A tryptophan on a helix of the target, flanked by leucines and a valine, marks the site where this nanobody sits. The target is a HEAT repeat domain-containing protein from Actinomycetes, possibly a single domain of it. Every structure and binding outcome here is a prediction, with no affinity experiment behind it.

Target sequence: MAVNEELDNLSSKELHDRAVRLAARRGDVKYLWQLLTRIPAAEAAAGNLGESEADIKYVLPLLDDYIHAGDGAVAEQLRPFYLDYLLQHSE

Starting nanobody: EVQLVESGGGLVQPGGSLRLSCVGSGRTFLIFLVGWYRQAPGQEPEFLARILLTSFTDYADSVKGRFTISRDLAKSTVYLQMDYLKPEDTAVYYCNAHLFRTFDEAWGQGTQVTVSS

Numbering runs sequentially along each chain and follows no antibody scheme. The tryptophan is the target's Trp33, met by the binder's CDR1 and CDR3 loops, while CDR2 lies across the target's Arg21, Arg25, Asp64 and Ile67. Edited residues always belong to the binder, and the residues they touch to the target. Each variant is compared with the parent sequence, the best design so far.

The first variant has methionine in place of Phe56, a CDR2 residue resting on the target's Val20, Arg21 and Ile67. The edit is predicted to render the binder far less potent. No reliable pose emerges, which suggests that a flexible chain cannot replace the broad, rigid ring.

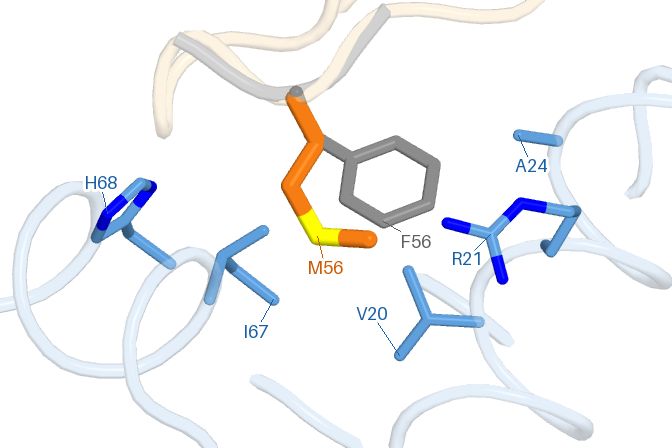
Methionine in place of Phe56, overlaid on the parent's pose near target Val20, Arg21 and Ile67, with the old side chain gray, the new one orange and target residues blue. Only one of the repeated predictions is pictured each time, with dashes for its possible hydrogen bonds; a bond that most other predictions lack is treated as absent in the text.

Valine in place of Asp58 removes a CDR2 salt bridge to the target's Arg25. The predicted effect on binding is favorable, and this variant becomes the parent sequence. Val58 lies against Arg21, Ala24 and Arg25, although the binder's Phe47 loses touch with Arg25. Covering the alanine and the arginines' hydrocarbon stems is probably worth more than an exposed charge pair.

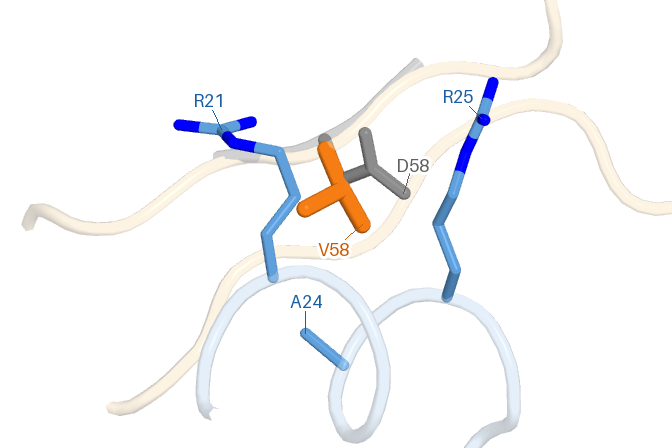
Valine in place of Asp58, with target Arg21, Ala24 and Arg25.

One variant pairs tryptophan in place of Leu30 with phenylalanine in place of Arg101. Leu30, in CDR1, only grazes the target's Gly50 and Ile56, while Arg101, in CDR3, leans on Trp33. The modelled interaction is greatly weakened, with no dependable pose. Either ring might crowd the site, but their effects cannot be separated.

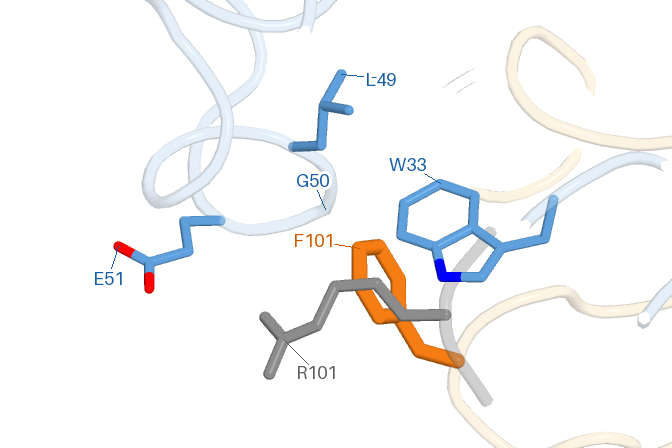
Phenylalanine in place of Arg101, overlaid on the parent's pose near target Trp33, Leu49 and Glu51.

Methionine in place of Phe56 returns, now alongside Val58, with the ring still on the target's Val20, Arg21 and Ile67. It is again a large predicted loss for binding and leaves the pose uncertain. The nearby valine evidently does not make the ring dispensable.

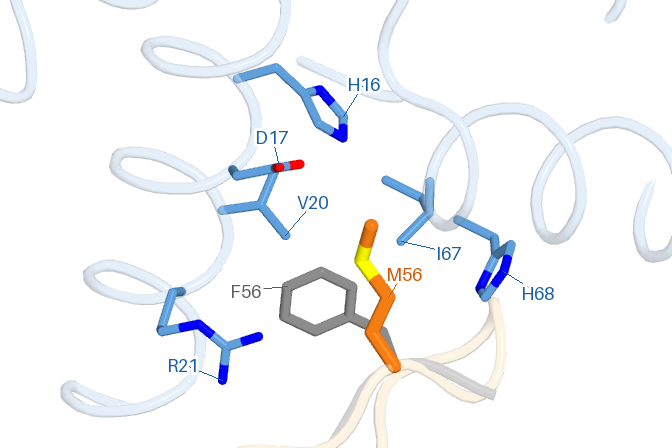
Methionine in place of Phe56, overlaid on the parent's pose near target Val20, Arg21, Ile67 and His68.

Isoleucine in place of Thr54 alters a CDR2 residue that hydrogen-bonds to the target's Asp64 through both side chain and backbone. Computed against the parent sequence, the outcome is positive, and the edit is carried forward. Ile54 keeps the backbone bond and reaches Leu60 and Pro61, while the binder's Leu53 gains Ile67. The added nonpolar contact seems to outweigh the lost hydroxyl.

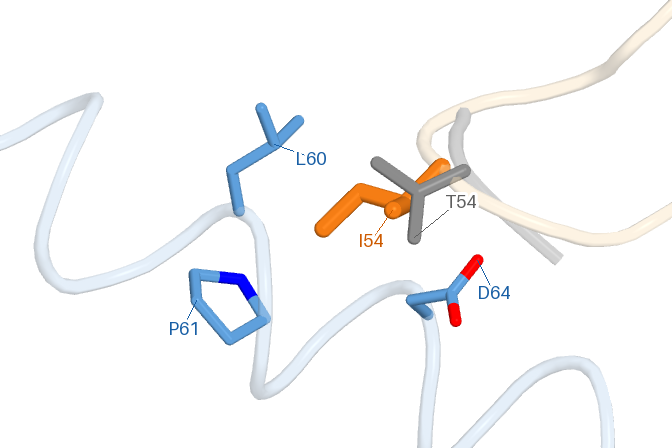
Isoleucine in place of Thr54, with target Leu60, Pro61 and Asp64.

Glycine in place of Arg27 comes with lysine in place of Thr57. Arg27, in CDR1, hydrogen-bonds to the backbone of the target's Glu51, and the backbone of Thr57, in CDR2, bonds to Arg21. In summary, the prediction is a neutral change, and the parent sequence stays. Gly27 makes no lasting contact, while Lys57 keeps the backbone bond, which needs no particular side chain. Small contact shifts elsewhere may offset the loss.

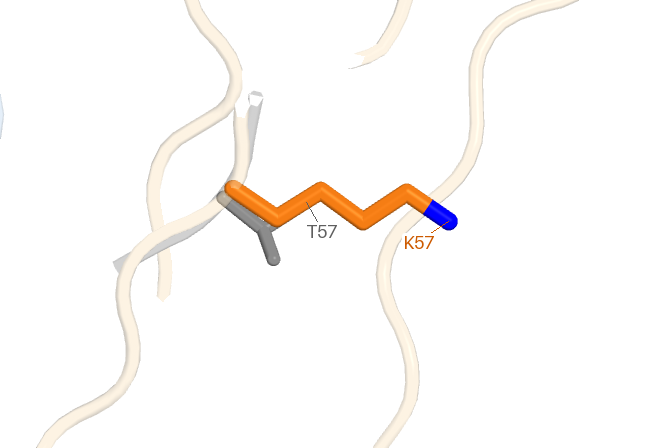
Lysine in place of Thr57, with no target residue near enough to draw.

Lysine in place of Arg27 is combined with threonine in place of Ile54. The arginine bonds to the target's Glu51 backbone, and the isoleucine covers Leu60, Pro61 and Asp64. The pair renders the binder less potent in the model. Lys27 has no stable partner. Thr54 regains its side-chain bond to Asp64 but gives up Pro61, and the binder's Ser55 loses its bonds to Asp64. This fits the earlier preference for isoleucine, though the lysine may contribute.

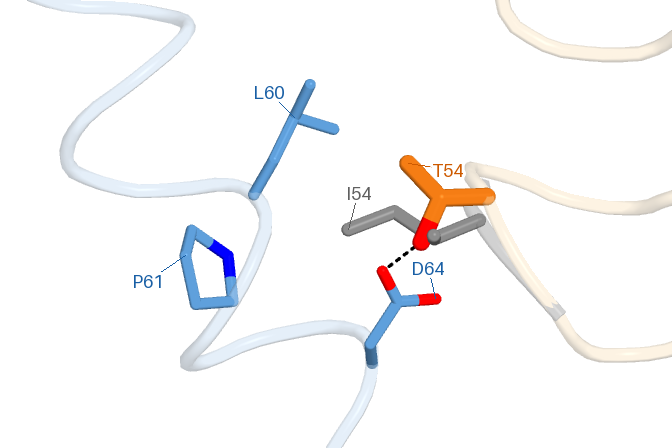
Threonine in place of Ile54, with target Leu60, Pro61 and Asp64.

Another variant has leucine in place of Arg50 and serine in place of Phe56, both in CDR2. Arg50 hydrogen-bonds to the backbone of the target's Ala24 and Arg25, and Phe56 sits on Val20, Arg21, Ile67 and His68. The expected effect is strongly unfavorable, and no credible pose is found. Leucine cannot make those side-chain bonds and serine covers little surface, so either could be responsible.

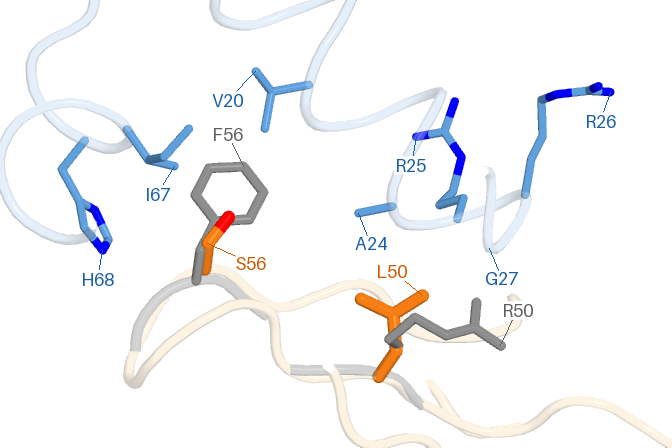
Leucine in place of Arg50 and serine in place of Phe56, overlaid on the parent's pose near target Val20, Ala24, Arg25 and Ile67.

Glutamine in place of Leu33 changes a CDR1 residue nestled against the target's Val29 and Leu32. The predicted interaction is severely weakened, and the binder has no settled placement. An amide buried against these hydrocarbon side chains would probably shed water without finding a bonding partner.

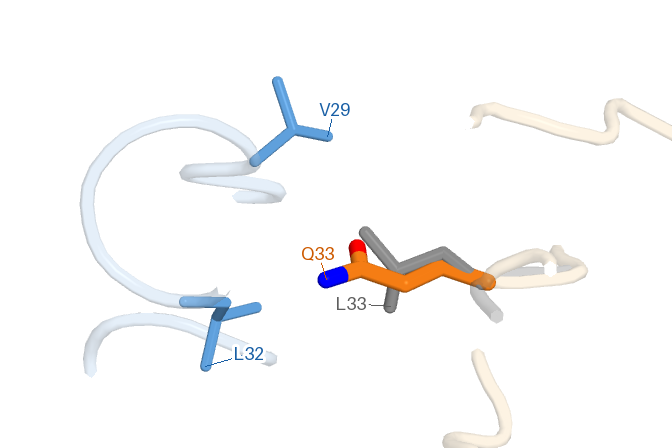
Glutamine in place of Leu33, overlaid on the parent's pose near target Val29 and Leu32.

Proline in place of Leu52 affects the CDR2 residue bridging the target's Leu32 and Ile67. This is a large computed loss for binding, without a trustworthy pose. Proline has less reach and restricts the backbone, so it may both leave a gap and distort the loop.

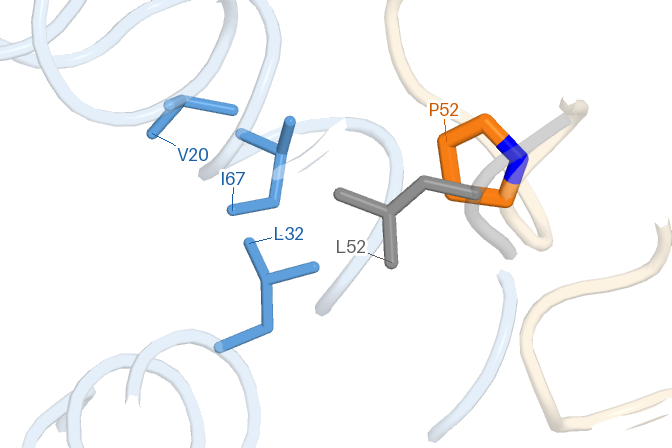
Proline in place of Leu52, overlaid on the parent's pose near target Val20, Leu32 and Ile67.

Valine in place of Ser55 accompanies leucine in place of Phe56. The serine hydrogen-bonds to the target's Asp64 and His68, and the ring spans Val20, Arg21, Ile67 and His68. Computed against the parent sequence, the outcome is negative. Val55 still touches both partners but keeps only the backbone bond to Asp64, and Leu56 reaches just Val20 and Ile67. Lost hydrogen bonding and reduced coverage are both plausible causes.

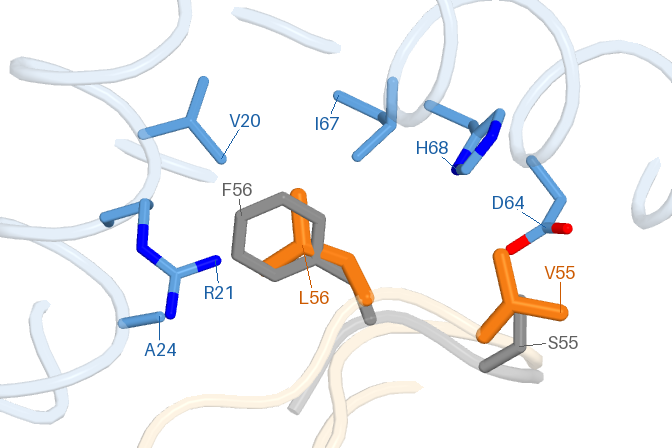
Valine in place of Ser55 and leucine in place of Phe56, with target Val20, Asp64, Ile67 and His68.

Isoleucine in place of Phe29 changes a CDR1 residue lying on the target's Glu53, Ile56 and Lys57. The prediction amounts to a neutral change, and the edit is not kept. Ile29 touches the same residues, so an aromatic ring appears unnecessary here.

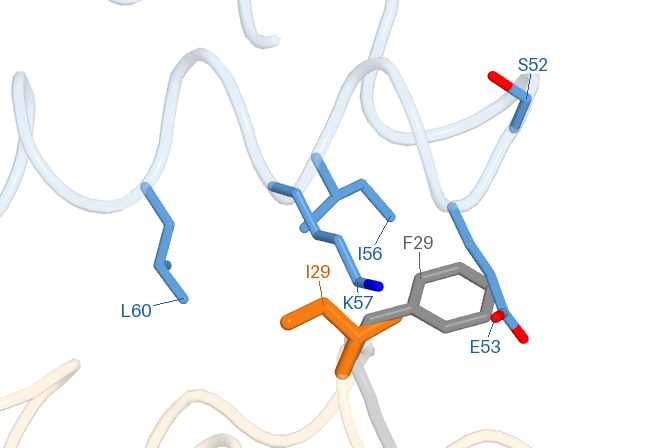
Isoleucine in place of Phe29, with target Glu53, Ile56 and Lys57.

Methionine in place of Phe29 puts a flexible chain where the ring meets the target's Glu53, Ile56 and Lys57. It is predicted to leave the binder neither more nor less potent. Met29 retains those contacts, again suggesting that shape matters little at this position.

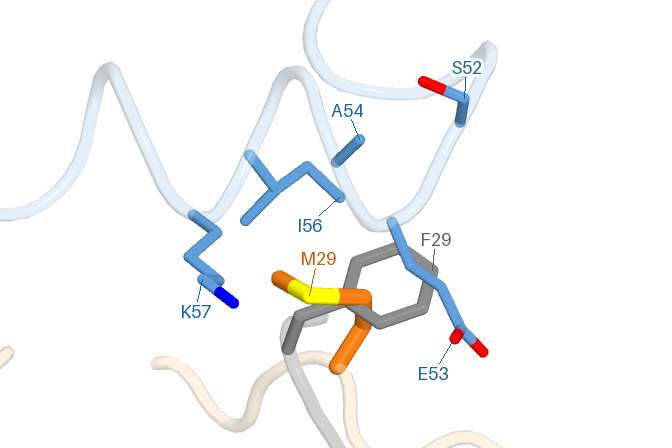
Methionine in place of Phe29, with target Glu53, Ile56 and Lys57.

Lysine in place of Leu53 is paired with alanine in place of Phe100. Leu53, in CDR2, fits among the target's Leu36, Leu63, Asp64 and Ile67, while Phe100, in CDR3, covers Trp33, Ile56 and Leu60. The modelled effect is strongly unfavorable, with no convincing pose. A charge in a largely nonpolar pocket or the loss of a large ring could each explain it.

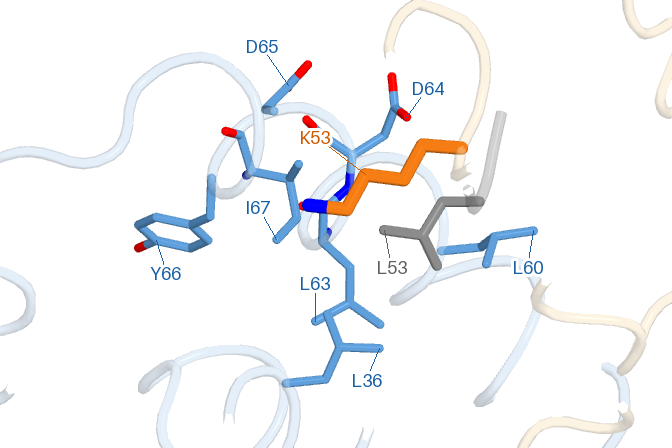
Lysine in place of Leu53, overlaid on the parent's pose near target Leu36, Leu63, Asp64 and Ile67.

Histidine in place of Leu53 is a lone edit at that same pocket of target Leu36, Leu63, Asp64 and Ile67. The predicted interaction is much weakened. His53 touches only Leu60, and the binder's Ile54 loses Leu60, Pro61 and its backbone bond to Asp64. New contacts from the binder's Phe32 do not compensate. The flat, polar ring apparently fits poorly and unseats its neighbor.

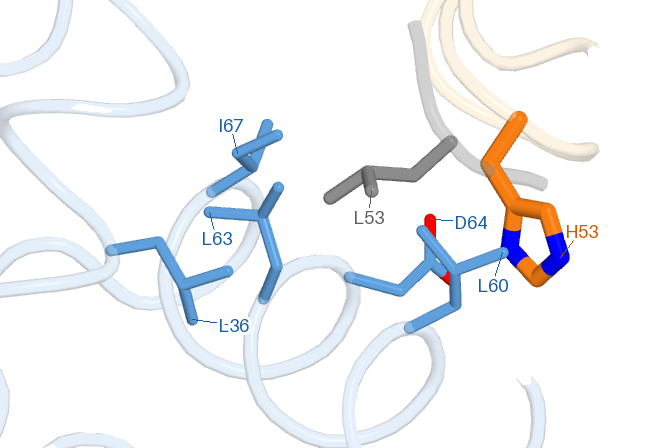
Histidine in place of Leu53, with target Leu36, Leu60, Leu63 and Ile67.

Tyrosine in place of Arg50 replaces the side chain that bonds to the backbone of the target's Ala24 and Arg25 and touches Gly27. It is a predicted loss for binding. Tyr50 bonds only to Ala24, and the binder's Leu33, Phe56 and Val58 each give up some contact. Arginine's forked tip probably suits the backbone carbonyls at this helix end better than a hydroxyl does.

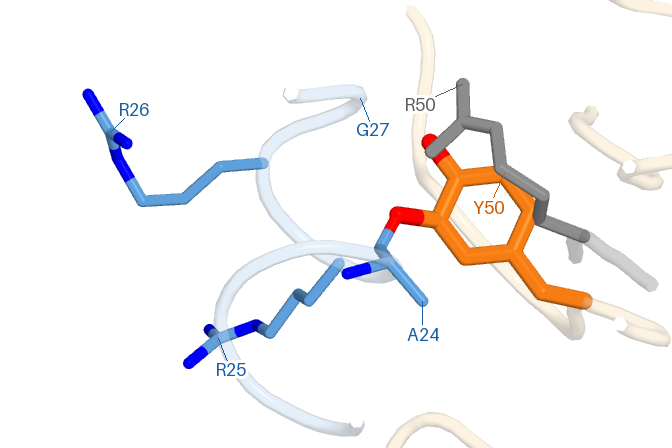
Tyrosine in place of Arg50, with target Ala24, Arg25 and Gly27.

Threonine in place of Ile54 appears with proline in place of Val58. The isoleucine contacts the target's Leu60, Pro61 and Asp64, and the valine Arg21, Ala24 and Arg25. Computed against the parent sequence, the outcome is sharply negative, and the pose is unresolved. Earlier designs keep a pose with Thr54, so strain from proline is a reasonable suspect, although that edit is not tested alone.

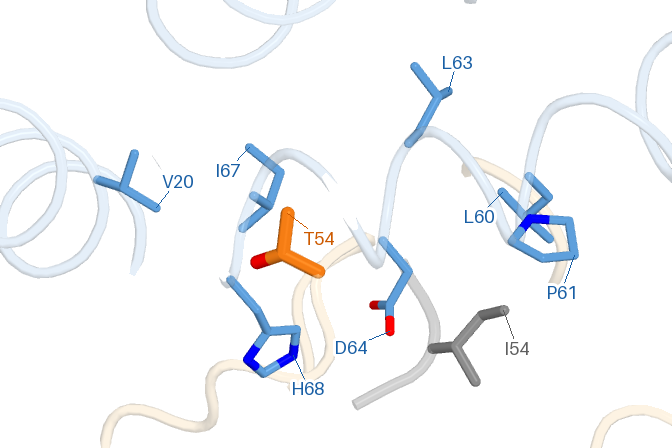
Threonine in place of Ile54, overlaid on the parent's pose near target Leu60, Pro61 and Asp64.

Asparagine in place of Phe29 brings a small polar group to the ring's spot on the target's Glu53, Ile56 and Lys57. In summary, the predicted change is neutral, and the parent sequence stands. Asn29 touches only Ile56, so the other contacts at this position seem to contribute little.

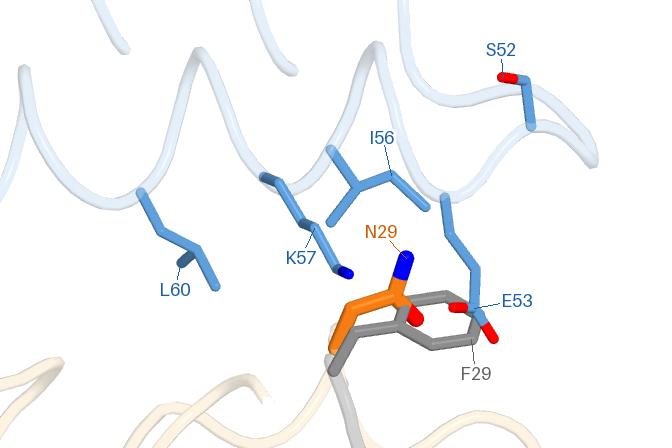
Asparagine in place of Phe29, with target Glu53, Ile56 and Lys57.

Arginine in place of Leu30 comes with leucine in place of Phe103. Leu30 touches the target's Gly50, and Phe103, in CDR3, rests on Val29, Lys30 and Trp33. Together the edits are predicted to render the binder more potent, and both are kept. Arg30 adds a hydrogen bond to the Gly50 backbone, Leu103 retains Lys30 and Trp33 but not Val29, and the binder's Leu53 gains Leu60. The new bond may help, but neither edit can be credited alone.

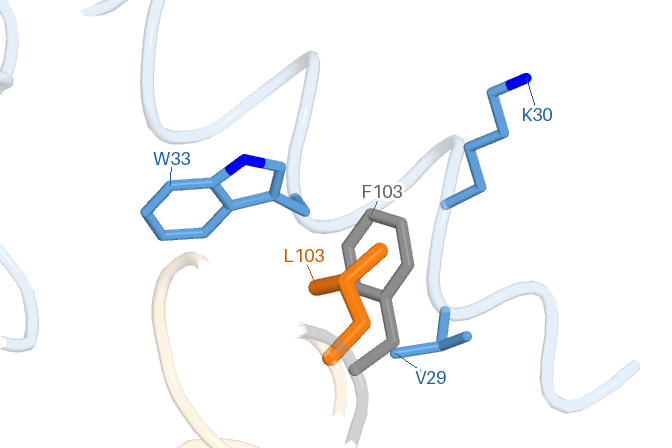
Leucine in place of Phe103, with target Val29, Lys30 and Trp33.

That variant is the best design overall. It carries Arg30, Ile54, Val58 and Leu103, has a confidently modelled interface, and is predicted to bind far better than the starting nanobody.

Final sequence: EVQLVESGGGLVQPGGSLRLSCVGSGRTFRIFLVGWYRQAPGQEPEFLARILLISFTVYADSVKGRFTISRDLAKSTVYLQMDYLKPEDTAVYYCNAHLFRTLDEAWGQGTQVTVSS

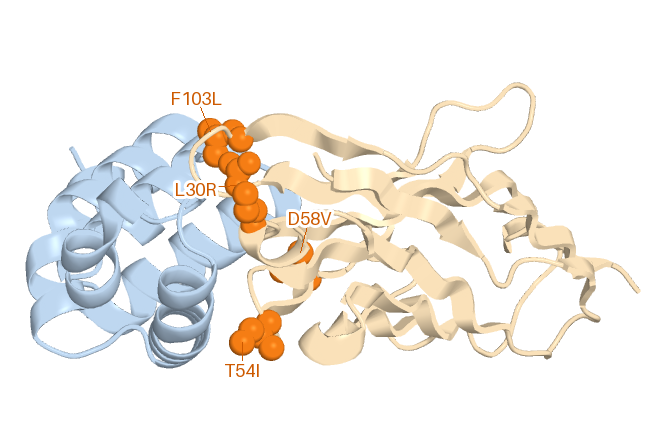
The final complex, with the target pale blue, the binder pale orange and side chains that differ from the start as orange spheres.

For this target, the predictions favor a nonpolar core supplied largely by CDR2. The binder's Leu33, Leu52 and Leu53 cover the surface formed by the target's Val29, Leu32, Leu36, Leu63 and Ile67, and Phe56 lays a ring across Val20 and Ile67. Branched nonpolar side chains at binder positions 54 and 58 are favored even over a hydrogen bond or salt bridge. The binder's Phe32, Phe100, Arg101 and Leu103 surround the target's Trp33, though no variant isolates their contributions.

Among polar contacts, the predictions favor keeping the binder's Arg50 against the target's Ala24 and Arg25 backbone and, less certainly, Ser55 against Asp64 and His68, and Arg30 against Gly50. Binder position 29 is tolerant, and 27 and 57 may be too. They disfavor polar side chains at binder positions 33 and 53, proline at 52 and probably 58, and giving up the ring at 56.